# Fitting a minibinder to a charged deaminase surface

How can a binder cover exposed hydrocarbon while satisfying the charges around it? This site, on a CMP/dCMP-type deaminase domain-containing protein from unclassified Betaproteobacteria, mixes nonpolar side chains with acids and arginines that are costly to withdraw from water.

Target sequence: MSDDHIHYMRLALERARGAAREGNRPVASIIVRDGAIIGEGQNTMFTDFDPSAHAEVAAIRQACNRLKTVDLPGSTLYSTLEPCPMCFWAMQEAKIGRLVLGARHASVKRTDLGRYTVESFLEFTGRKLEVINGVLAEECEAMRLEWLEAQAAKKP

Starting minibinder, 74 residues: MVPGLTPAEIRRLELVVEAYNDSTDPLSKAIYRADLEYVARAIRRRLRREGLEGFYGALDALFDAIREHFRRHQ

The two are predicted to dock like this:
């Protein structure tokens, strides 16, 4: 496992904890190209009141705005949680070159997407993307599961 | 020109400093502070592997200056 992948996922993990402290879902993404972080984002759904304000979309928007482009070839997106269909398609539109992910939906008890995985989405659409999984998976899983327990404790 | 650093290492360092200077919020700045330390460790490991430990002092001085810059601009 690459030391670079662990480094960037750890940065995303810390950003995701920040999102939770702000009252959002604990998800963050970092985009790297040519050895530099070109974009970073976190979930802001509950502070922006925007169901599409996901970490991956935010990182893509930031990177594209910084570079004045709509395509990010040769880039790697690091995400603490497997992208949902919306975010994964945004990655396809931006031509992200590679996905590195921490936690899978199944491992964090997310069942509202049926049998969706990023791989099943690639098969369905006839597309290819290198997917590297399991980077800091246990830490990313623990963060999400701890957050879910905290949310359940707050409900009447 | 920084003794002991490769052109690629200099470029990598420039990029993290630029990202820090361009960021506008504490969480982003924290990301780039952590990325700076990662760069420092990677360079130190390469210097050790190549028998260039004589450059450790210059490396430490450079990174102390960058850390001071970051502290002033938090």

All structures and binding effects here are computed; none is measured. Each variant is built on and compared with the current lead, initially the starting design. Mutations always belong to the binder.

## The second helix and its neighbours

Problem: Would Tyr38Asn be expected to raise or lower binding?

Solution: Lower it, most likely. On the binder's second helix, Tyr38 rests against target Asp4 and His7, hydrogen bonding to Asp4's side chain and the backbone of Asp3 and Asp4. Asparagine, apparently too short, keeps only the His7 contact. Binder Tyr32 also loses its hydrogen bond to target Glu40.

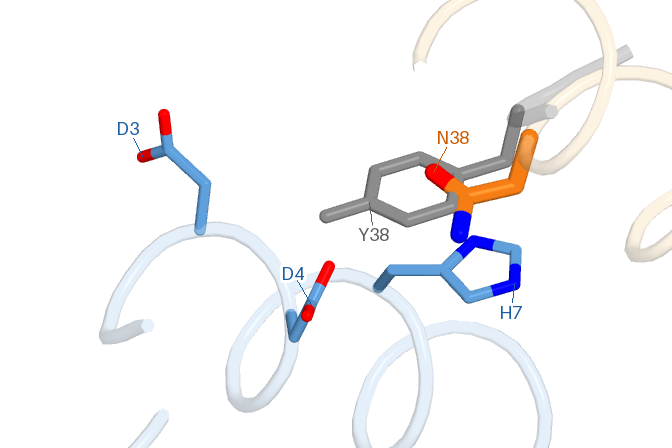
Tyr38Asn, with the old side chain gray, the new one orange, and target Asp3, Asp4 and His7 blue. Only one of the repeated predictions is pictured each time, with dashes for its possible hydrogen bonds; a bond that most other predictions lack is treated as absent in the text.

Problem: What happens to binding with Ile31Leu, Tyr32Ile and Tyr38Ser?

Solution: It probably deteriorates sharply. In the lead, Ile31 lies against target Arg15 and Glu40, while Tyr32 covers target Ile37 and hydrogen bonds to Glu40 and Arg66. The variant cannot be placed reliably. Removing both tyrosines may explain this, but no mutation is isolated.

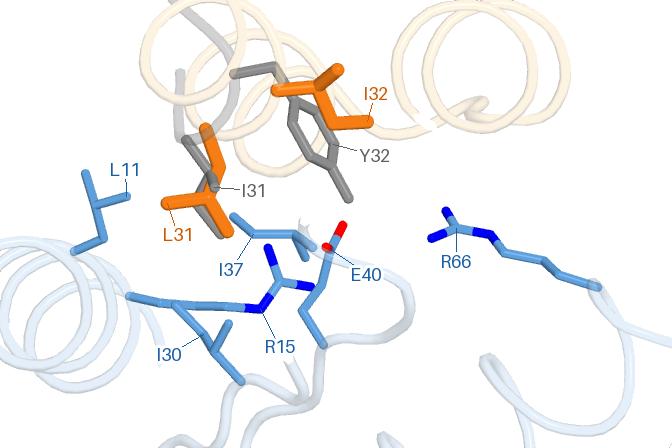
Ile31Leu and Tyr32Ile near target Arg15, Ile37, Glu40 and Arg66.

Problem: Where does Asp35Met with Tyr38Gln stand against the current lead?

Solution: Far behind in predicted binding. The mutations replace Asp35, which hydrogen bonds to target His7, and the tyrosine beside that same histidine. No dependable pose emerges, perhaps because this end of the helix loses its polar attachment.

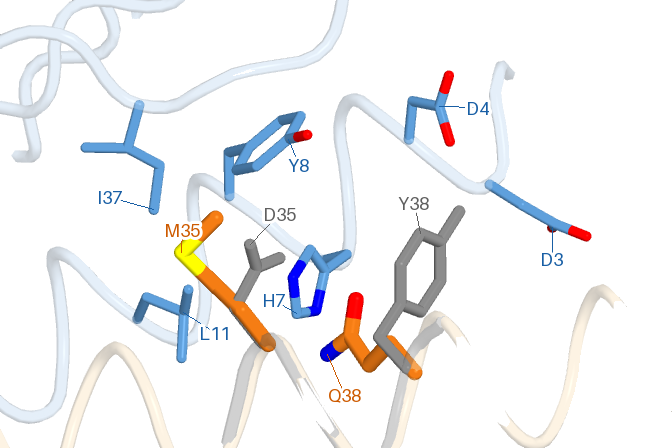
Asp35Met and Tyr38Gln, laid onto the earlier pose, near target Asp4 and His7.

Problem: How does Ala19Phe alter recognition of the target?

Solution: Predicted recognition improves greatly, making this the current lead. On the first helix, alanine makes no lasting contact, whereas phenylalanine reaches target Ile37 and Arg66. Burying their hydrocarbon plausibly outweighs a new like-charge approach between binder Asp25 and target Glu22.

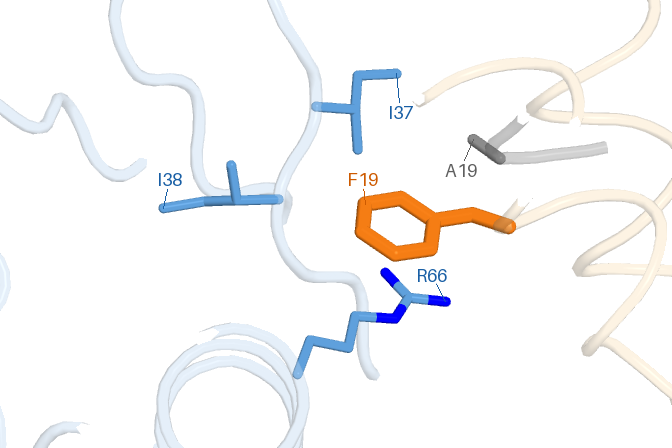
Ala19Phe beside target Ile37, Ile38 and Arg66.

## Around the target's strand residues

Problem: Evaluate Ile31Leu with Asp35Gly: better binder, worse binder, or equivalent?

Solution: A much worse binder is predicted. Leucine shifts the branch that meets target Arg15, Ile30 and Glu40. Glycine removes the partner for target His7 and may loosen the helix. With the variant's placement uncertain, the cause remains open.

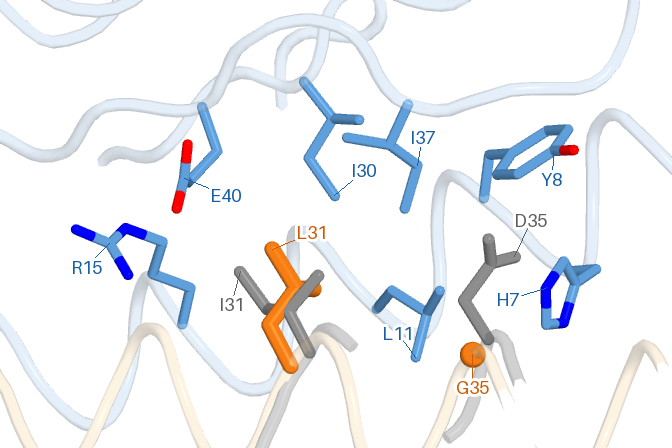
Ile31Leu and Asp35Gly near target His7, Arg15, Ile30 and Glu40.

Problem: Should Tyr32Phe raise or lower binding?

Solution: Lower it, most likely. The ring still meets target Ile37 and Glu40, but the hydrogen bonds to Glu40 and Arg66 vanish, suggesting that the hydroxyl matters. Binder Ser28 also loses its bond to target Arg15, although Phe19 gains contact with target Ile38.

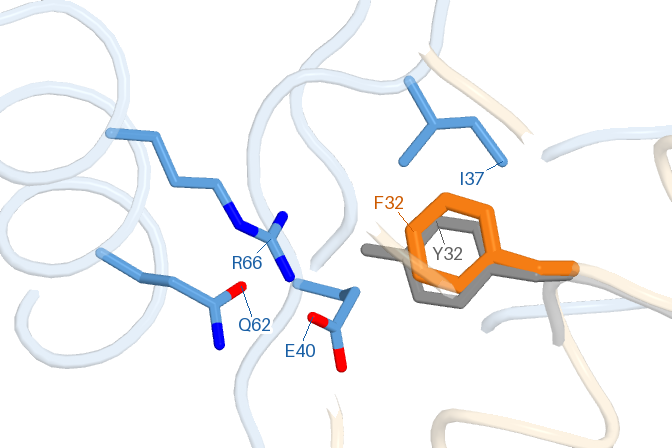
Tyr32Phe beside target Ile37, Glu40 and Arg66.

Problem: What happens when the binder carries Arg12Tyr, Ile31Tyr and Tyr32Asp?

Solution: Binding probably deteriorates greatly. The lead's Arg12, on the first helix, hydrogen bonds to target Tyr8 and the Gly35 backbone. The variant has no trustworthy pose, but losing that arginine, crowding position 31 and putting an acid near target Glu40 could all contribute.

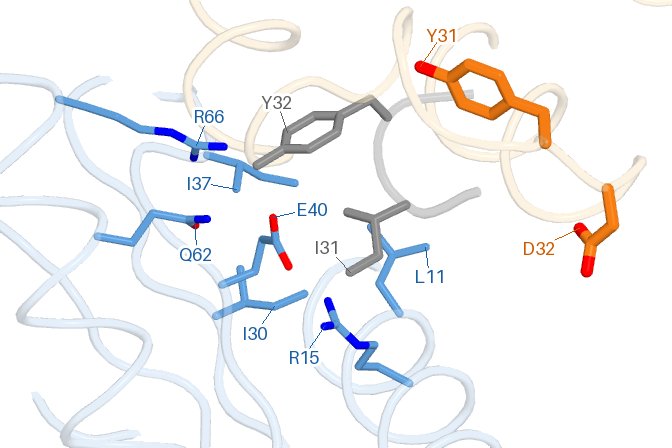
Tyr32Asp and Ile31Tyr, laid onto the earlier pose, near target Arg15, Glu40 and Arg66.

## The charged rim and the histidine patch

Problem: Where does a variant with Phe19Arg, Leu27Glu and Tyr38Arg stand?

Solution: Far behind the current lead, by prediction. Charges replace side chains that cover target Ile37, Gly18 and His7, respectively. Burying those charges, or repulsion between Arg19 and target Arg66, may be costly, though the modelled complex is too uncertain to tell.

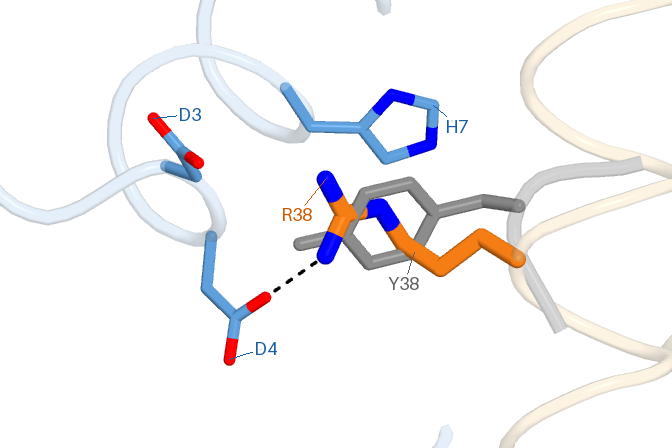
Tyr38Arg near target Asp3, Asp4 and His7.

Problem: How do Leu27Gln, Val39Leu and Ala42Lys alter recognition?

Solution: Predicted recognition improves, and all three are carried forward. Gln27 keeps leucine's contacts with target Arg15 and Gly18 while adding hydrogen bonds to target Glu22 and Gln42. Further along the second helix, Lys42 forms a salt bridge with target Asp4, where alanine had no partner. Position 39 makes no lasting contact either way. The polar additions plausibly explain the gain, though their shares are unknown.

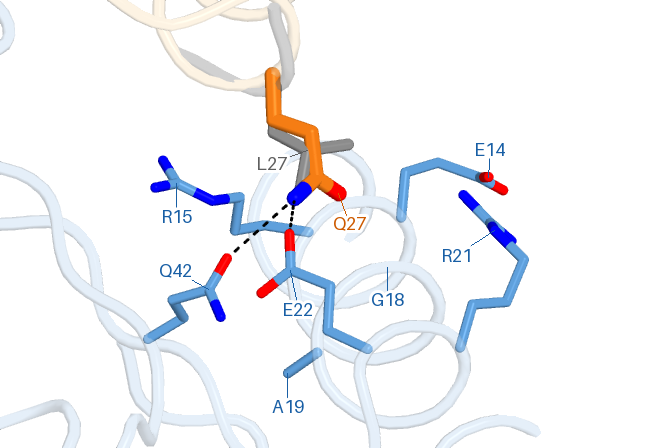
Leu27Gln beside target Arg15, Gly18, Glu22 and Gln42.

Problem: Evaluate Asp35Met alone: better, worse, or equivalent?

Solution: A much worse binder is expected. Methionine nestles against target Tyr8 and Ile37 but gives up the His7 hydrogen bond, and binder Tyr38 loses its bonds to the target backbone. Nonpolar contact seems a poor substitute for this network.

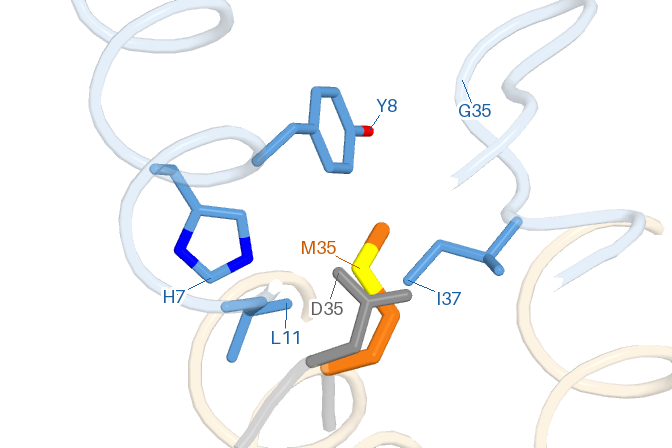
Asp35Met beside target His7, Tyr8 and Ile37.

Problem: Would Asp22Glu with Phe63Val be expected to raise or lower binding?

Solution: Raise it, most likely, and this becomes the current lead. Binder Asp22 has no regular partner, but glutamate, one methylene longer, lies against target Arg66 and forms a salt bridge. Position 63, on the third helix, has no persistent target contact before or after. Added reach is the likelier explanation, although neither mutation is tested alone.

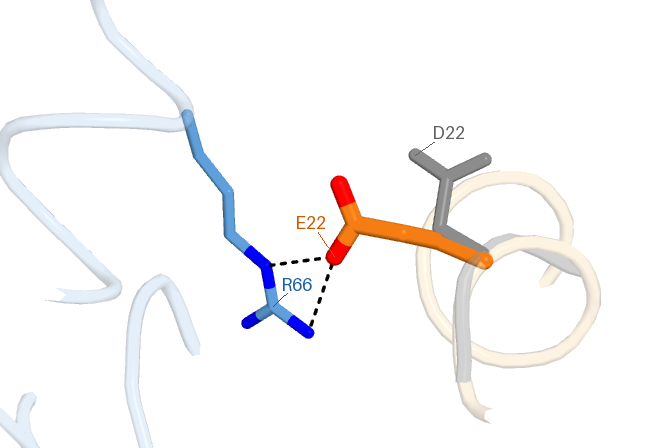
Asp22Glu beside target Arg66.

Problem: What happens to binding with Arg12Met, Phe19Gln and Tyr38Asn?

Solution: It probably falls steeply. The lead's Arg12 now hydrogen bonds to the backbone of target Asp34, which methionine's side chain cannot do. The rings at positions 19 and 38, over target Ile37 and His7, also disappear. These combined losses may explain why no reliable arrangement is found.

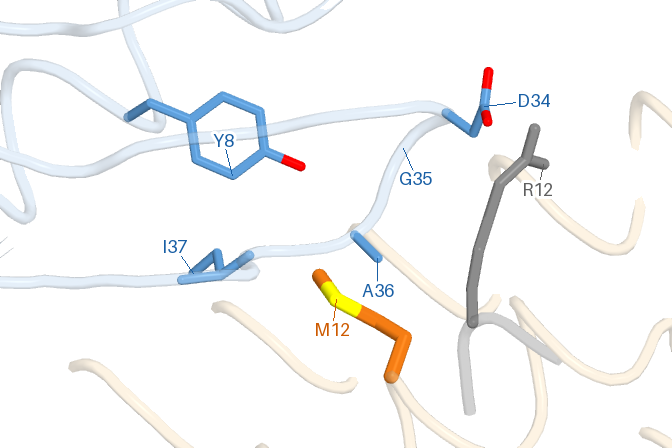
Arg12Met near target Tyr8, Asp34 and Gly35.

Problem: Where does Asp35Gly with Leu36Phe stand against the current lead?

Solution: Behind it in predicted binding. Glycine only grazes target His7, Leu11 and Ile37, and position 36 stays out of the interface. Binder Phe19 shifts from target Ile37 to Ile38, Ala34 meets target Leu11, and Gln27 loses its bond to target Gln42. The missing His7 hydrogen bond probably contributes.

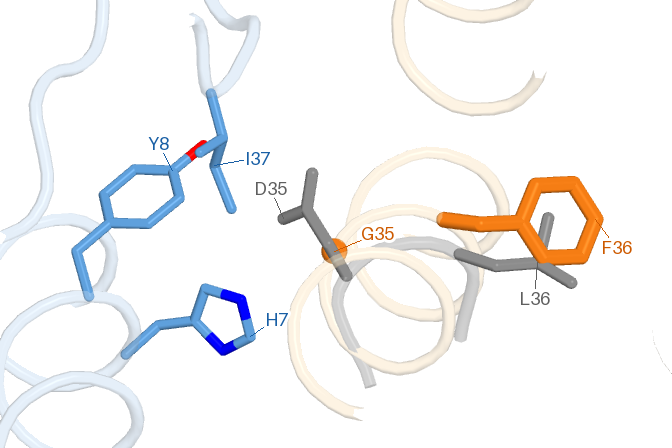
Asp35Gly and Leu36Phe with target His7, Tyr8 and Ile37.

## The binder's loop and the helix that follows

Problem: How do Asp25Ser and Lys42Ile alter recognition?

Solution: Predicted recognition worsens. In the lead, loop residue Asp25 forms a salt bridge with target Arg15, as Lys42 does with target Asp4. The neutral replacements merely brush those partners, and Gln27 and Tyr38 lose some hydrogen bonding. Charge pairing appears useful at one or both positions.

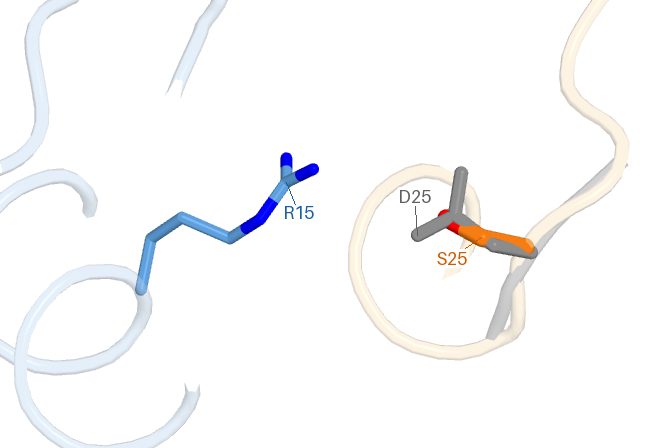
Asp25Ser beside target Arg15.

Problem: Evaluate Val16His, Asp35Ser and Leu39Val: better, worse, or equivalent?

Solution: A worse binder is predicted. Serine retains contact with target Ile37 but lacks the His7 hydrogen bond, and binder Leu15 leaves target Ala36. Position 16 remains unengaged and position 39 still skims target Gly35, so suspicion falls on Asp35Ser, without proof.

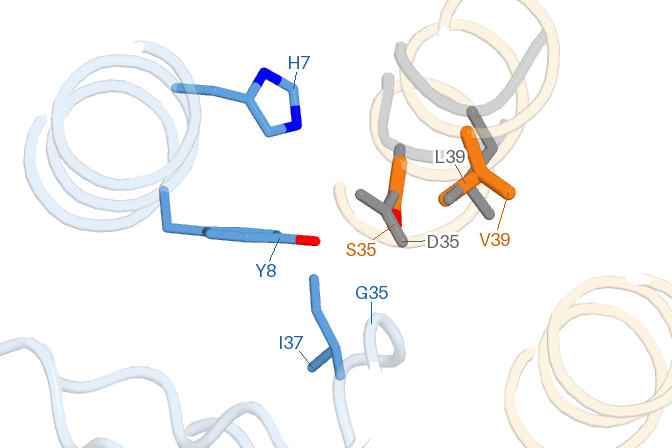
Asp35Ser and Leu39Val near target His7, Gly35 and Ile37.

Problem: Should Asp25Glu, Gln27Val and Tyr38Met raise or lower binding?

Solution: Most likely lower it, by a wide margin. Glu25 preserves the salt bridge to target Arg15. Val27 touches only that arginine, and Met38 leans on target His7 and Tyr8. Neither reproduces its predecessor's hydrogen bonds, a plausible source of the loss.

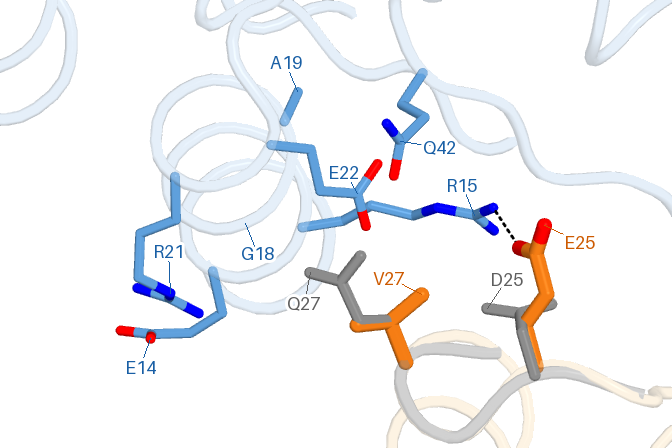
Gln27Val and Asp25Glu near target Arg15, Glu22 and Gln42.

Problem: What happens when the binder carries Ile31Trp, Leu39Ile and Lys42His?

Solution: Binding probably deteriorates badly. Trp31 keeps contact with target Glu40 but trades Arg15 for Leu11 and Ile30. His42 lacks the salt bridge to target Asp4, and Ile39 has no lasting partner. Binder Gln27 also loses target Gly18 and Glu22, perhaps because the bulky indole displaces the helix.

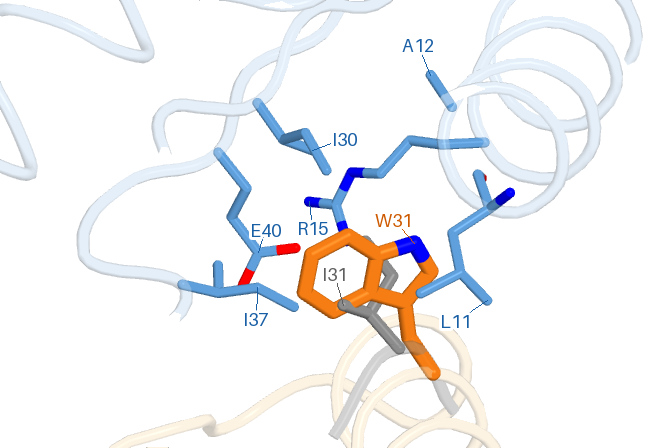
Ile31Trp among target Leu11, Arg15, Ile30 and Glu40.

Problem: Where does Ile31Leu with Asp35Glu stand?

Solution: About level with the current lead in predicted binding, so the lead stays. Glu35 keeps the hydrogen bond to target His7 and adds another to Tyr8, while Leu31 trades target Arg15 for Ile30. Binder Leu15 loses target Ala36, and Tyr38 its bond to the target's Asp3 backbone. Gains and losses may cancel.

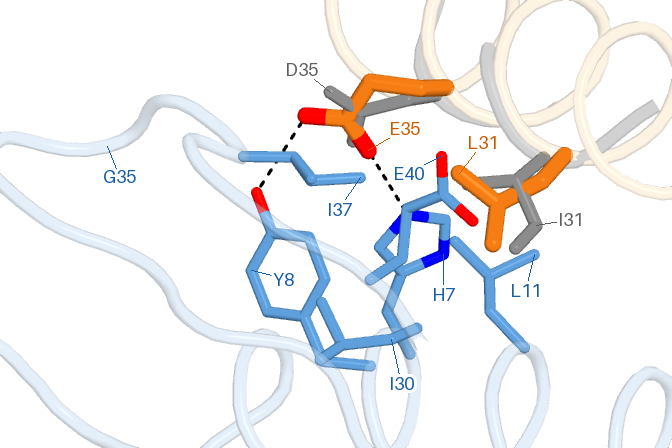
Asp35Glu and Ile31Leu near target His7, Tyr8, Ile30 and Glu40.

Problem: How does Ala34Glu alter recognition?

Solution: Predicted recognition is essentially unchanged, and the mutation is not kept. Alanine scarcely reaches target His7 and Leu11. Glutamate settles against Leu11, and binder Phe19 gains target Ile38. The new carboxylate finds no polar partner, which may limit any benefit.

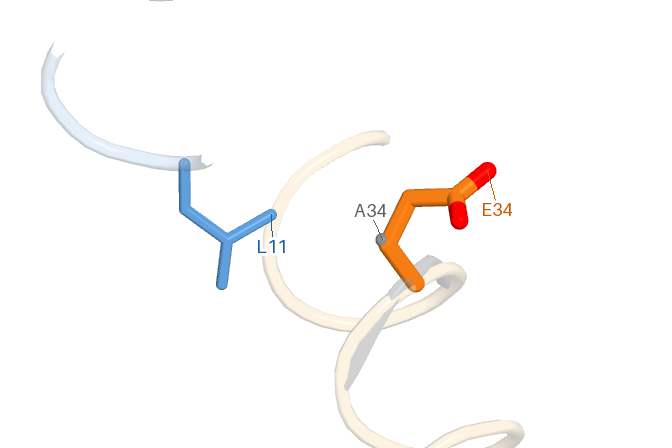
Ala34Glu beside target Leu11.

## The whole interface

The best design carries Ala19Phe, Asp22Glu, Leu27Gln, Val39Leu, Ala42Lys and Phe63Val, and ranks far above the start in predicted binding, with a confidently modelled interface.

Final sequence: MVPGLTPAEIRRLELVVEFYNESTDPQSKAIYRADLEYLARKIRRRLRREGLEGFYGALDALVDAIREHFRRHQ

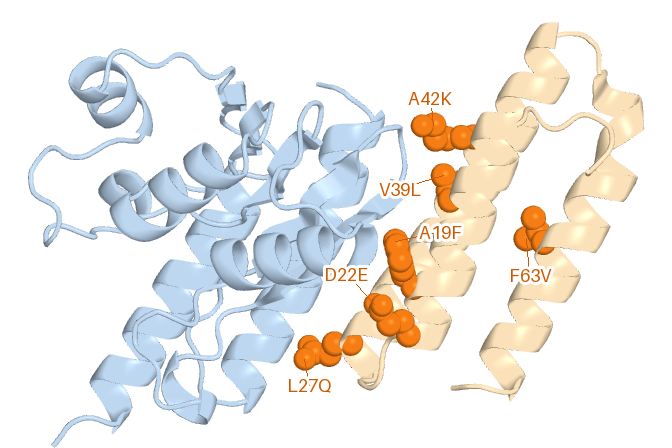
The final complex, with the target pale blue, the binder pale orange, and side chains that differ from the start as orange spheres.

The predictions favor a binder that covers target Ile37 with Phe19 and Tyr32, with the tyrosine hydroxyl bonding to target Glu40 and Arg66. Nearby, they favor a medium-sized aliphatic residue at binder position 31, an acid at 35 for target His7, and Tyr38 for target Asp3 and Asp4.

Around the rim, the favored design pairs binder Glu22 with target Arg66, Asp25 with target Arg15, and Lys42 with target Asp4. Hydrogen bonds link Gln27 to target Glu22 and Gln42, Ser28 to target Arg15 and Glu40, and Arg12 to the target's loop backbone. None of these rim residues is tested alone.

The predictions argue against removing the acid at position 35, the hydroxyl at 32 or the tyrosine at 38. Less directly, they discourage large rings at 31 and nonpolar replacements for the rim's polar side chains.